Client: What chemical problem does this site on 5-carboxymethyl-2-hydroxymuconate delta-isomerase pose for a nanobody?

The target sequence is: MPHFIVECTENIREEARLPELFASVNTALAATGIFPLGGIRSRAHWIDTWQMADGKHDYAFVHMTLKIGSGRSLESRQEVGEMLFDLIKTHFASLMESRYLALSFEIAELHPTLNFKQNNVHALFK

The starting nanobody is: DVQLQASGGGSVQAGGSLRLSCVASQNVLEKWIVGWYRQVPGSQRERVALIVADRIFYAGSVEGRFTISRDNAKNSIYLQMNNLKPEDSAVYYCRAFYGDFYWGQGTQVTVSS

Folding the sequences together gives this model.
Amino acid sequence: MPHFIVECTENIREEARLPELFASVNTALAATGIFPLGGIRSRAHWIDTWQMADGKHDYAFVHMTLKIGSGRSLESRQEVGEMLFDLIKTHFASLMESRYLALSFEIAELHPTLNFKQNNVHALFK
Amino acid sequence: DVQLQASGGGSVQAGGSLRLSCVASQNVLEKWIVGWYRQVPGSQRERVALIVADRIFYAGSVEGRFTISRDNAKNSIYLQMNNLKPEDSAVYYCRAFYGDFYWGQGTQVTVSS
């Protein structure tokens, strides 16, 4: 049940091409053999009020979080994180050349017991 | 219980080429995340090349010189290494990942100047 959550500054709304990023990330997550496709949920939250550094340029940022169920080893989480960040860097490569842009990505774990779910999409995928 | 067997290492002079092979014991590599890693004694393993679904990633130090490929009919992945440099000398490992890690035994590559 991974959640891929993107916080992205509004000034790059079109240039960020987030639907394409989500397609790549969802495919890669399913390829790990850890995350059933029907449980993967990628989304964006647009930031309309922000300041980076001195605020003197048209700065942008994209902060990304993958929330996953608890109990995976640090080694597995590190592999998933490094693999996804390669995809992320490739996706934003052109934008890094044309804009002042900060990228960051982290993995967080859902609470081990306070994690309640029901999902009928799983039945569409095996 | 997937086993990986790497081969093709050896000694070569700088500017030369080698091709590494890695064979899986089962027909699984088509869908798995697969790649090549290398390790110099005293250092951590570093990723050299990786296939994730339809995407291929290379370390910056080898891009343009090394090519990873997959032959699903032979349950194999390959690393073609061209224009080798002394800094490419390392033990090379193949790895597959699907739910868990599966490592091949290393094959030594030595590049003399």

Consultant: The site is mostly helical and mixes nonpolar side chains with acidic ones, so a binder has to cover greasy surface while accommodating negative charge close by. All structures and outcomes here are computed, and only experiments could confirm them. Numbering runs sequentially along each chain, without an antibody scheme. Every change is in the binder, and each variant is compared with the parent, the best design so far.

Client: What does Ile33Lys do in CDR1?

Consultant: It ranks much lower. Ile33 rests against the target's Ala31 and Thr32, whereas the lysine variant has no reliable placement. A charge is probably hard to accommodate against those small, uncharged residues.

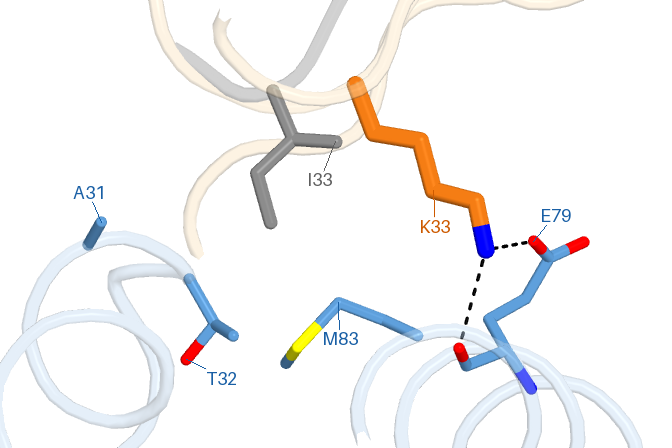
Ile33Lys near target Ala31 and Thr32, with the old side chain gray, the new one orange and target residues blue. Only one of the repeated predictions is pictured each time, with dashes for its possible hydrogen bonds; only those that persist from model to model count as bonds in the text.

Client: And Phe57Leu+Phe97Ser?

Consultant: The pair is predicted to destabilize the complex greatly. Phe57 in CDR2 covers target Asp86 and Leu87, while Phe97 in CDR3 meets target Thr32, Ile34 and Glu79. The variant's binding geometry is uncertain, and neither change can be blamed alone.

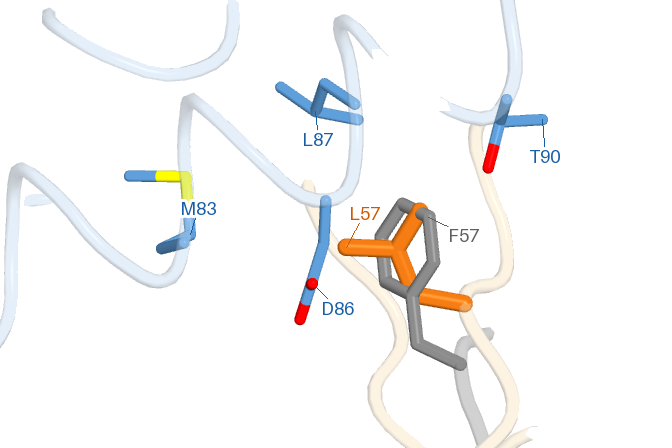
Phe57Leu beside target Met83, Asp86, Leu87 and Thr90.

Client: What about Phe97Glu alone?

Consultant: The modelled interface deteriorates sharply, leaving no trustworthy pose. The likely cause is that a ring covering target Thr32 and Ile34 gives way to a negative charge near target Glu79.

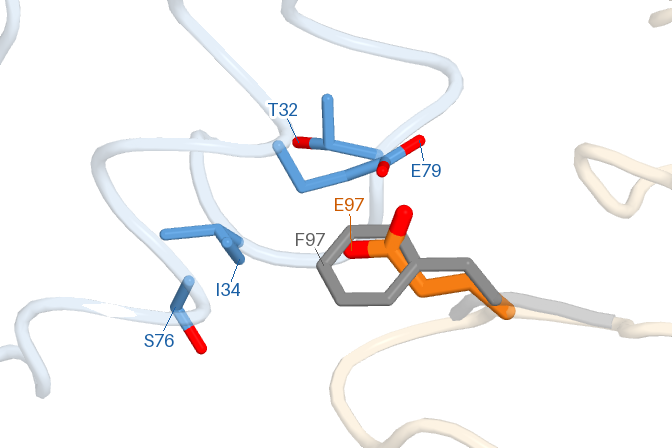
Phe97Glu laid onto the parent's pose, with target Thr32, Ile34 and Glu79.

Client: How does Arg95Gln+Phe101Asn fare?

Consultant: It ranks lower. In the parent's CDR3, Arg95 forms a salt bridge with target Glu79, and Phe101 lies along target Glu75, Ser76 and Glu79. Removing the charge or the ring could matter, but the new contacts cannot be assigned with confidence.

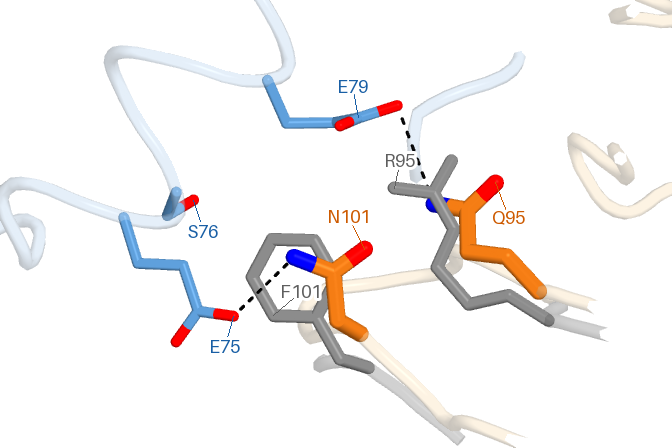
Arg95Gln+Phe101Asn near target Glu75, Ser76 and Glu79.

Client: What happens with Tyr98Arg+Phe101Ala?

Consultant: This variant is predicted to bind more weakly. Tyr98 touches target Thr32 and Gly33; arginine keeps the Gly33 contact and hydrogen-bonds to the backbone of target Ala31. Ala101 only grazes target Glu79, so in this parent the new bond apparently fails to offset what is lost.

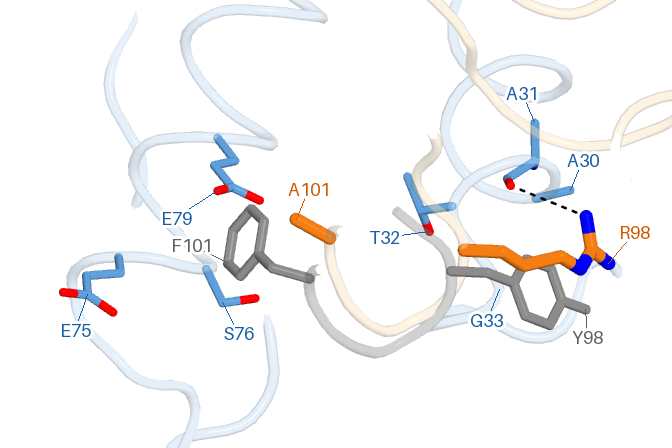
Tyr98Arg+Phe101Ala with target Ala31, Gly33, Glu75 and Glu79.

Client: And Ile33Leu+Phe101Arg?

Consultant: It ranks far lower. The parent's contacts, from Ile33 to target Ala31 and Thr32 and from Phe101 to the acidic helix, give way to an uncertain pose. Arginine might seem suited to glutamates, but its effect cannot be separated from the altered branching at position 33.

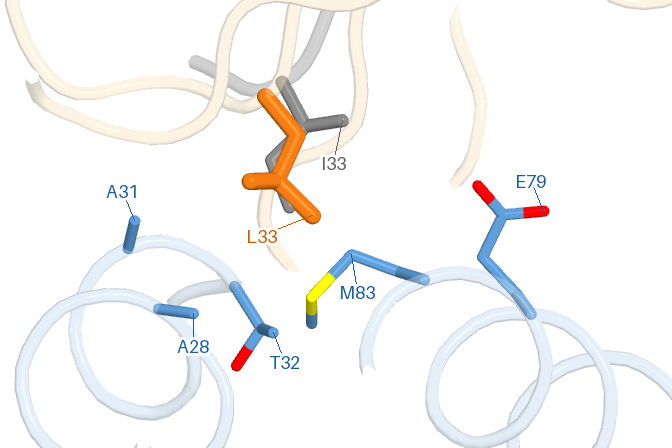
Ile33Leu near target Ala28, Ala31 and Thr32.

Client: What comes of Gly99Ala+Phe101Asn?

Consultant: The combination is predicted to be harmful. Ala99 preserves glycine's backbone-to-backbone hydrogen bond with target Thr32, while Asn101 retains only a faint contact with target Glu79. That points tentatively to position 101, though neither change is isolated.

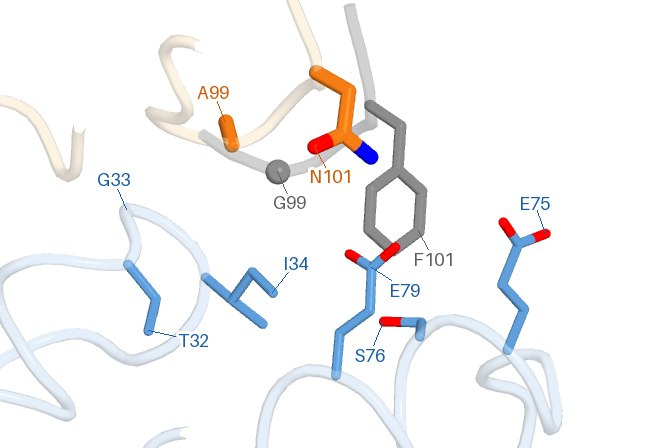
Gly99Ala+Phe101Asn with target Thr32, Gly33, Glu75 and Glu79.

Client: How about Phe57Lys?

Consultant: Predicted binding is much weaker, and no dependable pose emerges. Lysine could in principle pair with target Asp86, but the ring it replaces also covers target Leu87, which probably needs a nonpolar partner.

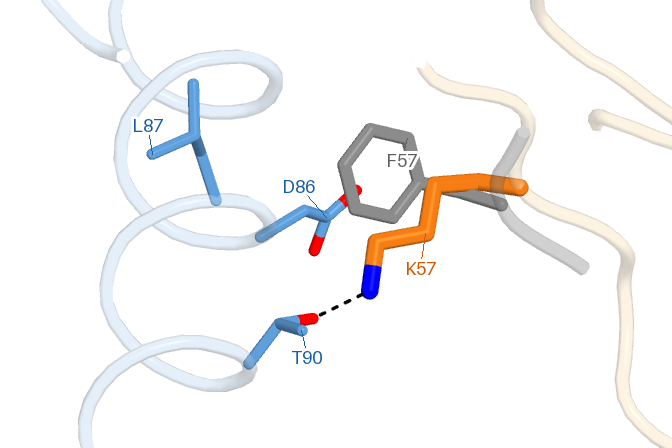
Phe57Lys beside target Asp86, Leu87 and Thr90.

Client: And Phe57Tyr?

Consultant: It ranks lower. Tyrosine keeps the contacts with target Asp86 and Leu87 and reaches Thr90, while the binder's framework Arg47 gains salt bridges to target Glu79 and Glu82. These gains do not explain the result; more contacts need not mean a better design.

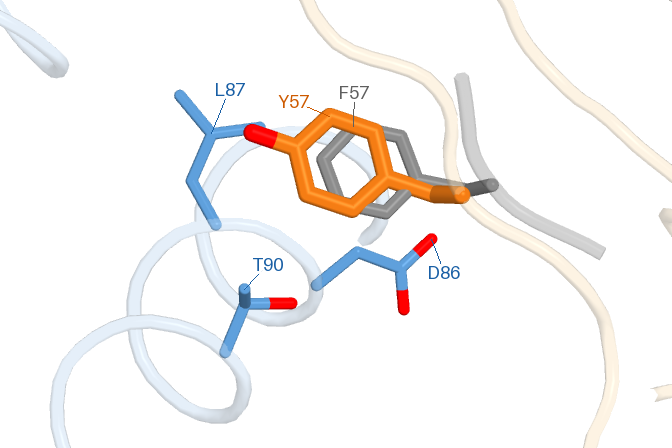
Phe57Tyr beside target Asp86, Leu87 and Thr90.

Client: What does Arg55Met+Phe57Leu do?

Consultant: The modelled interface improves, and this variant becomes the parent. Arg55 hydrogen-bonds to target Ser24 and touches Leu87; methionine gives up that bond but lies against target Ser24, Thr27, Ala28 and Leu87. Leu57 still covers target Asp86 and Leu87, and binder Arg47 now meets target Glu82, hydrogen-bonding to its backbone. Flexible nonpolar side chains plausibly fit this patch better, although the credit belongs to the pair.

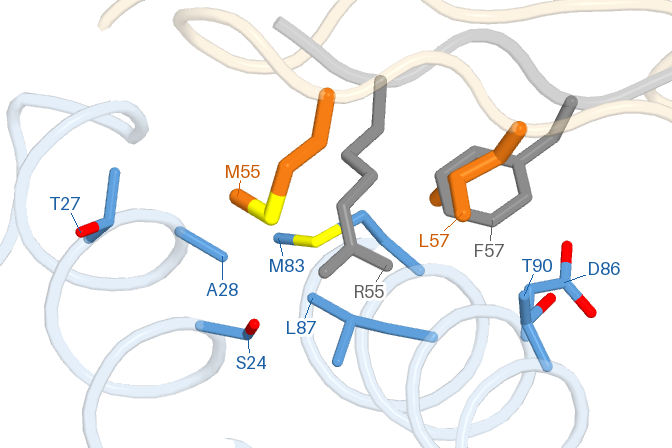
Arg55Met+Phe57Leu with target Ser24, Thr27, Ala28, Asp86 and Leu87.

Client: On that parent, what about Tyr98Arg+Phe101Glu?

Consultant: It is predicted to destabilize the complex severely. Arg98 again bonds to the backbone of target Ala31, but Glu101 makes no lasting contact where the ring meets target Glu75, Ser76 and Glu79. Repulsion between the glutamates is a reasonable inference.

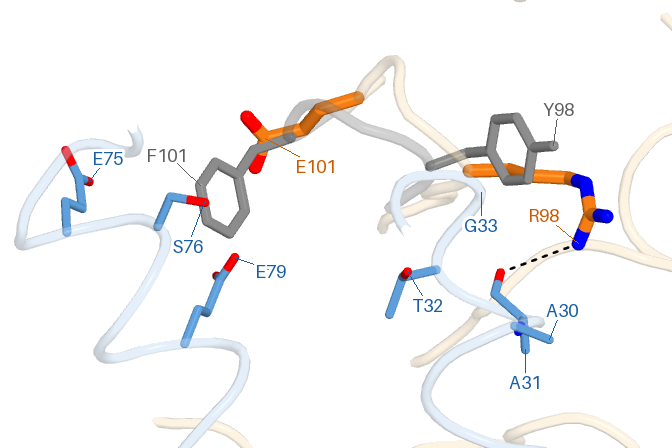
Tyr98Arg+Phe101Glu with target Ala31, Gly33, Glu75 and Glu79.

Client: And Ile33Thr+Phe101Leu?

Consultant: This one ranks lower. Thr33 loses target Thr32 and only brushes Ala31. Leu101 keeps target Glu75 and Glu79 but loses Ser76, and binder Phe97 gains target Val80. Poorer nonpolar packing at position 33 may be the cost, but the pair leaves that open.

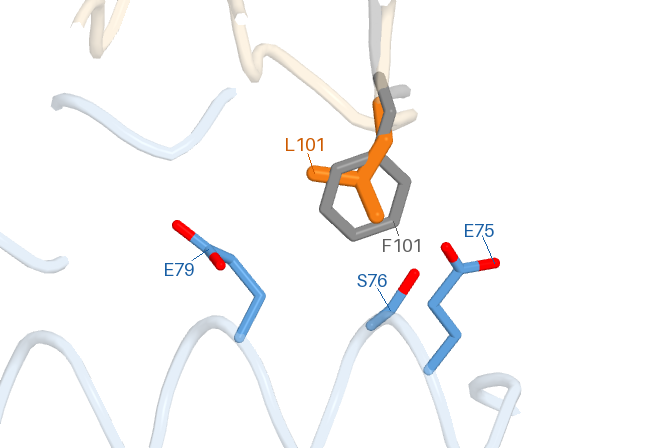
Phe101Leu near target Glu75, Ser76 and Glu79.

Client: How does Gly99His compare?

Consultant: It ranks about level, so the parent stays. Histidine keeps the backbone hydrogen bond to target Thr32 and adds contact with Gly33, while binder Arg95 settles against target Glu79. A bond made by the main chain can evidently survive a larger side chain here.

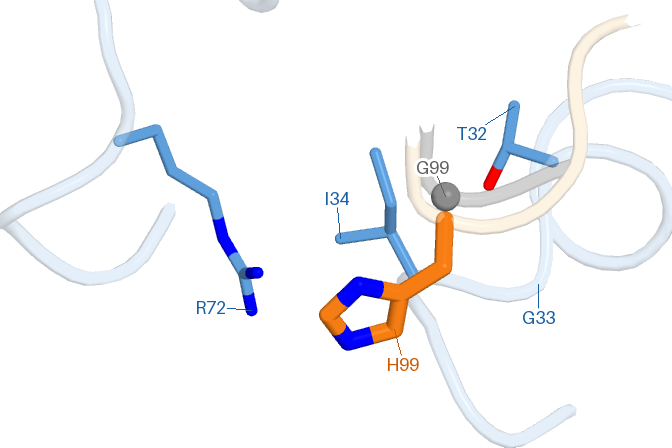
Gly99His near target Thr32, Gly33, Ile34 and Arg72.

Client: What is the effect of Leu50Met+Phe97Gly?

Consultant: The variant is predicted to bind much more weakly. In the parent, Leu50 in CDR2 sits against target Met83, and Phe97 covers target Thr32 and Ile34; with both changed, the binder cannot be placed reliably. Glycine removes the ring entirely and may loosen CDR3, a plausible cause, though the methionine could also contribute.

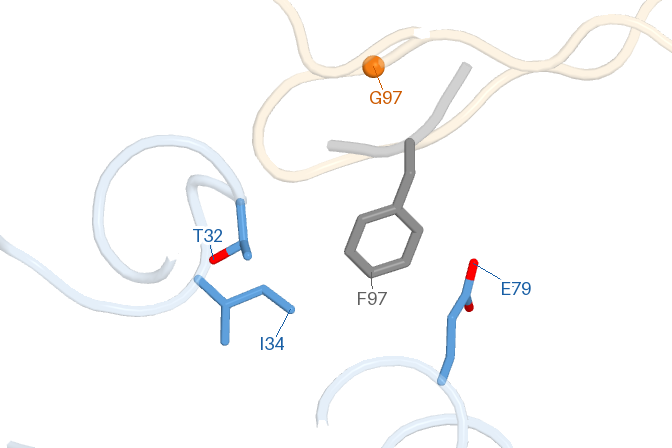
Phe97Gly near target Thr32, Ile34 and Glu79.

Client: What about Tyr98Asn?

Consultant: The change is predicted to be harmless, though it is not carried forward. Asparagine only skims target Thr32 and Gly33, where tyrosine sits snugly, suggesting that this ring contributes little.

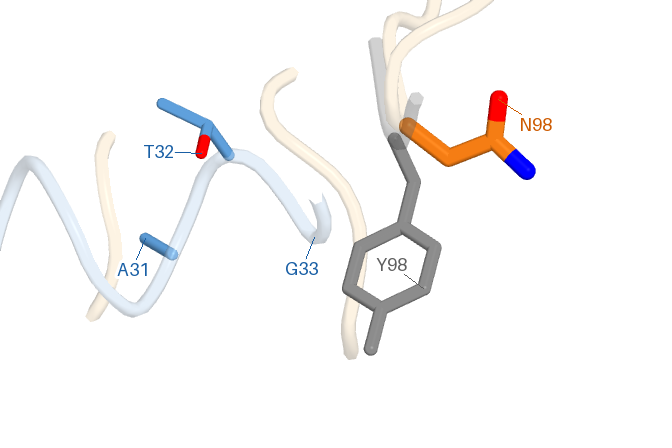
Tyr98Asn beside target Ala31, Thr32 and Gly33.

Client: And Tyr98Arg+Phe101Ala on the current parent?

Consultant: Here the ranking is essentially unchanged, and the parent is retained. Arg98 bonds to the backbone of target Ala31, Ala101 has no stable contact, and binder Arg47 loses its bond to the backbone of target Glu82. The same pair ranks lower on the starting design, a difference the contacts do not explain. Comparison with Tyr98Arg+Phe101Glu also singles out Glu101 as that variant's liability.

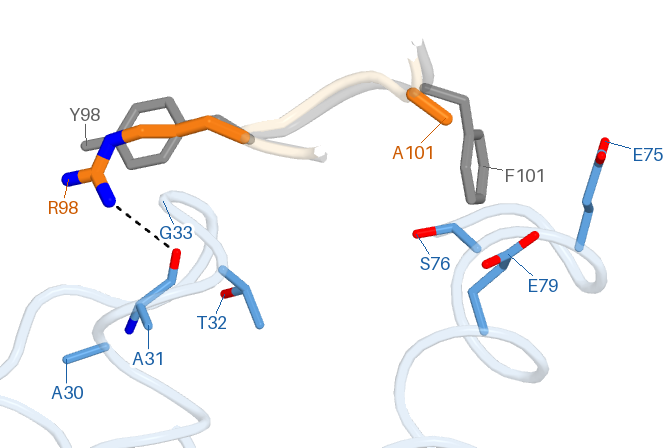
Tyr98Arg+Phe101Ala near target Ala31, Thr32, Gly33, Glu75, Ser76 and Glu79.

Client: What does Leu50Asn+Leu57Asp do?

Consultant: The modelled interface deteriorates badly. Leu50 rests on target Met83, a contact that asparagine loses. Asp57 hydrogen-bonds to target Thr90 but abandons Leu87 and puts its charge beside Asp86. Binder Arg47 also shifts from target Glu82 toward Asp86 and the like-charged Lys89. Lost nonpolar cover and repulsion probably both contribute.

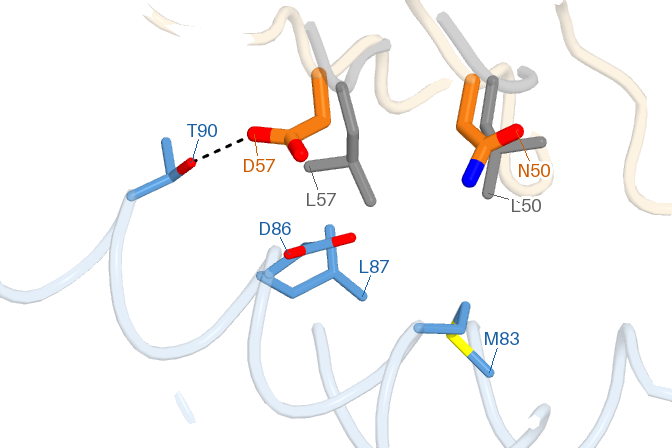
Leu50Asn+Leu57Asp with target Met83, Asp86, Leu87 and Thr90.

Client: And Phe101Ala by itself?

Consultant: It ranks about the same and is not adopted. The ring's contacts with target Glu75, Ser76 and Glu79 disappear, while binder Arg47 gains contact with target Asp86. The ring seems dispensable in this parent, which strengthens the suspicion that Thr33 is the problem in Ile33Thr+Phe101Leu.

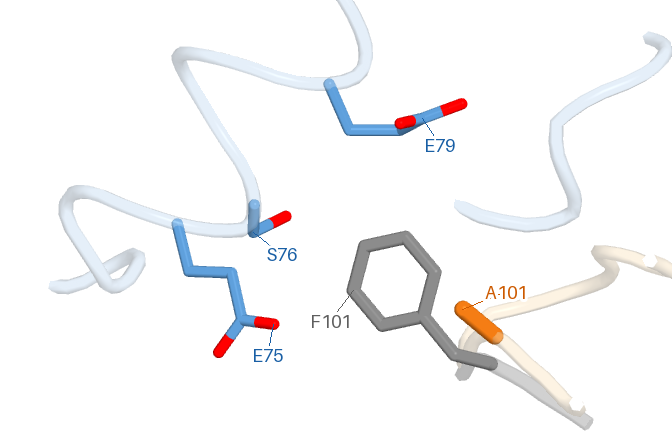
Phe101Ala near target Glu75, Ser76 and Glu79.

Client: How does Phe97Trp fare?

Consultant: It is predicted to bind more tightly and becomes the parent. Phe97 touches target Thr32 and Ile34; tryptophan keeps Thr32 and trades Ile34 for Glu79, Val80 and Met83. The larger ring appears to bridge the two helices, outweighing the contacts lost between binder Met55 and target Leu87 and between binder Tyr98 and target Thr32.

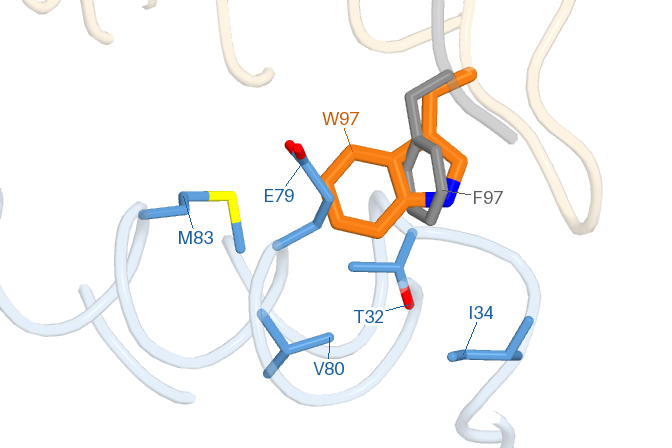
Phe97Trp among target Thr32, Ile34, Glu79, Val80 and Met83.

Client: Which design is best overall?

Consultant: The one carrying Arg55Met+Phe57Leu+Phe97Trp. It ranks far higher than the start, and its interface is predicted with moderate confidence.

Its sequence is: DVQLQASGGGSVQAGGSLRLSCVASQNVLEKWIVGWYRQVPGSQRERVALIVADMILYAGSVEGRFTISRDNAKNSIYLQMNNLKPEDSAVYYCRAWYGDFYWGQGTQVTVSS

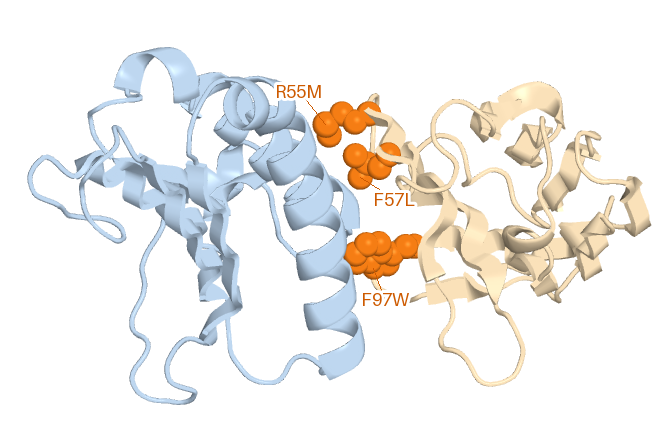
The whole final complex, with the target pale blue, the binder pale orange and the side chains that differ from the start as orange spheres.

Client: So what does this target want from a binder?

Consultant: The predictions favor a nonpolar core with positive charges beside it. Binder position 97 prefers a large aromatic, with tryptophan the best tried. Ile33 covers target Ala31 and Thr32, and Leu50 and Val52 cover target Met83, although Leu50 is never changed alone and Val52 is never changed. Methionine at 55 and leucine at 57 are favored together. Around this core, binder Arg47 pairs with target Glu82 and Asp86, while binder Arg95 and Tyr37 engage target Glu79, though no variant isolates these interactions.

Binder positions 98, 99 and 101 look more permissive once Met55 and Leu57 are present, with 99 bonding through its backbone. The predictions argue against lysine at 33 or 57, tyrosine at 57, small or polar replacements at 97, and acidic side chains at 57, 97 or 101, where they would face the target's own negative charges.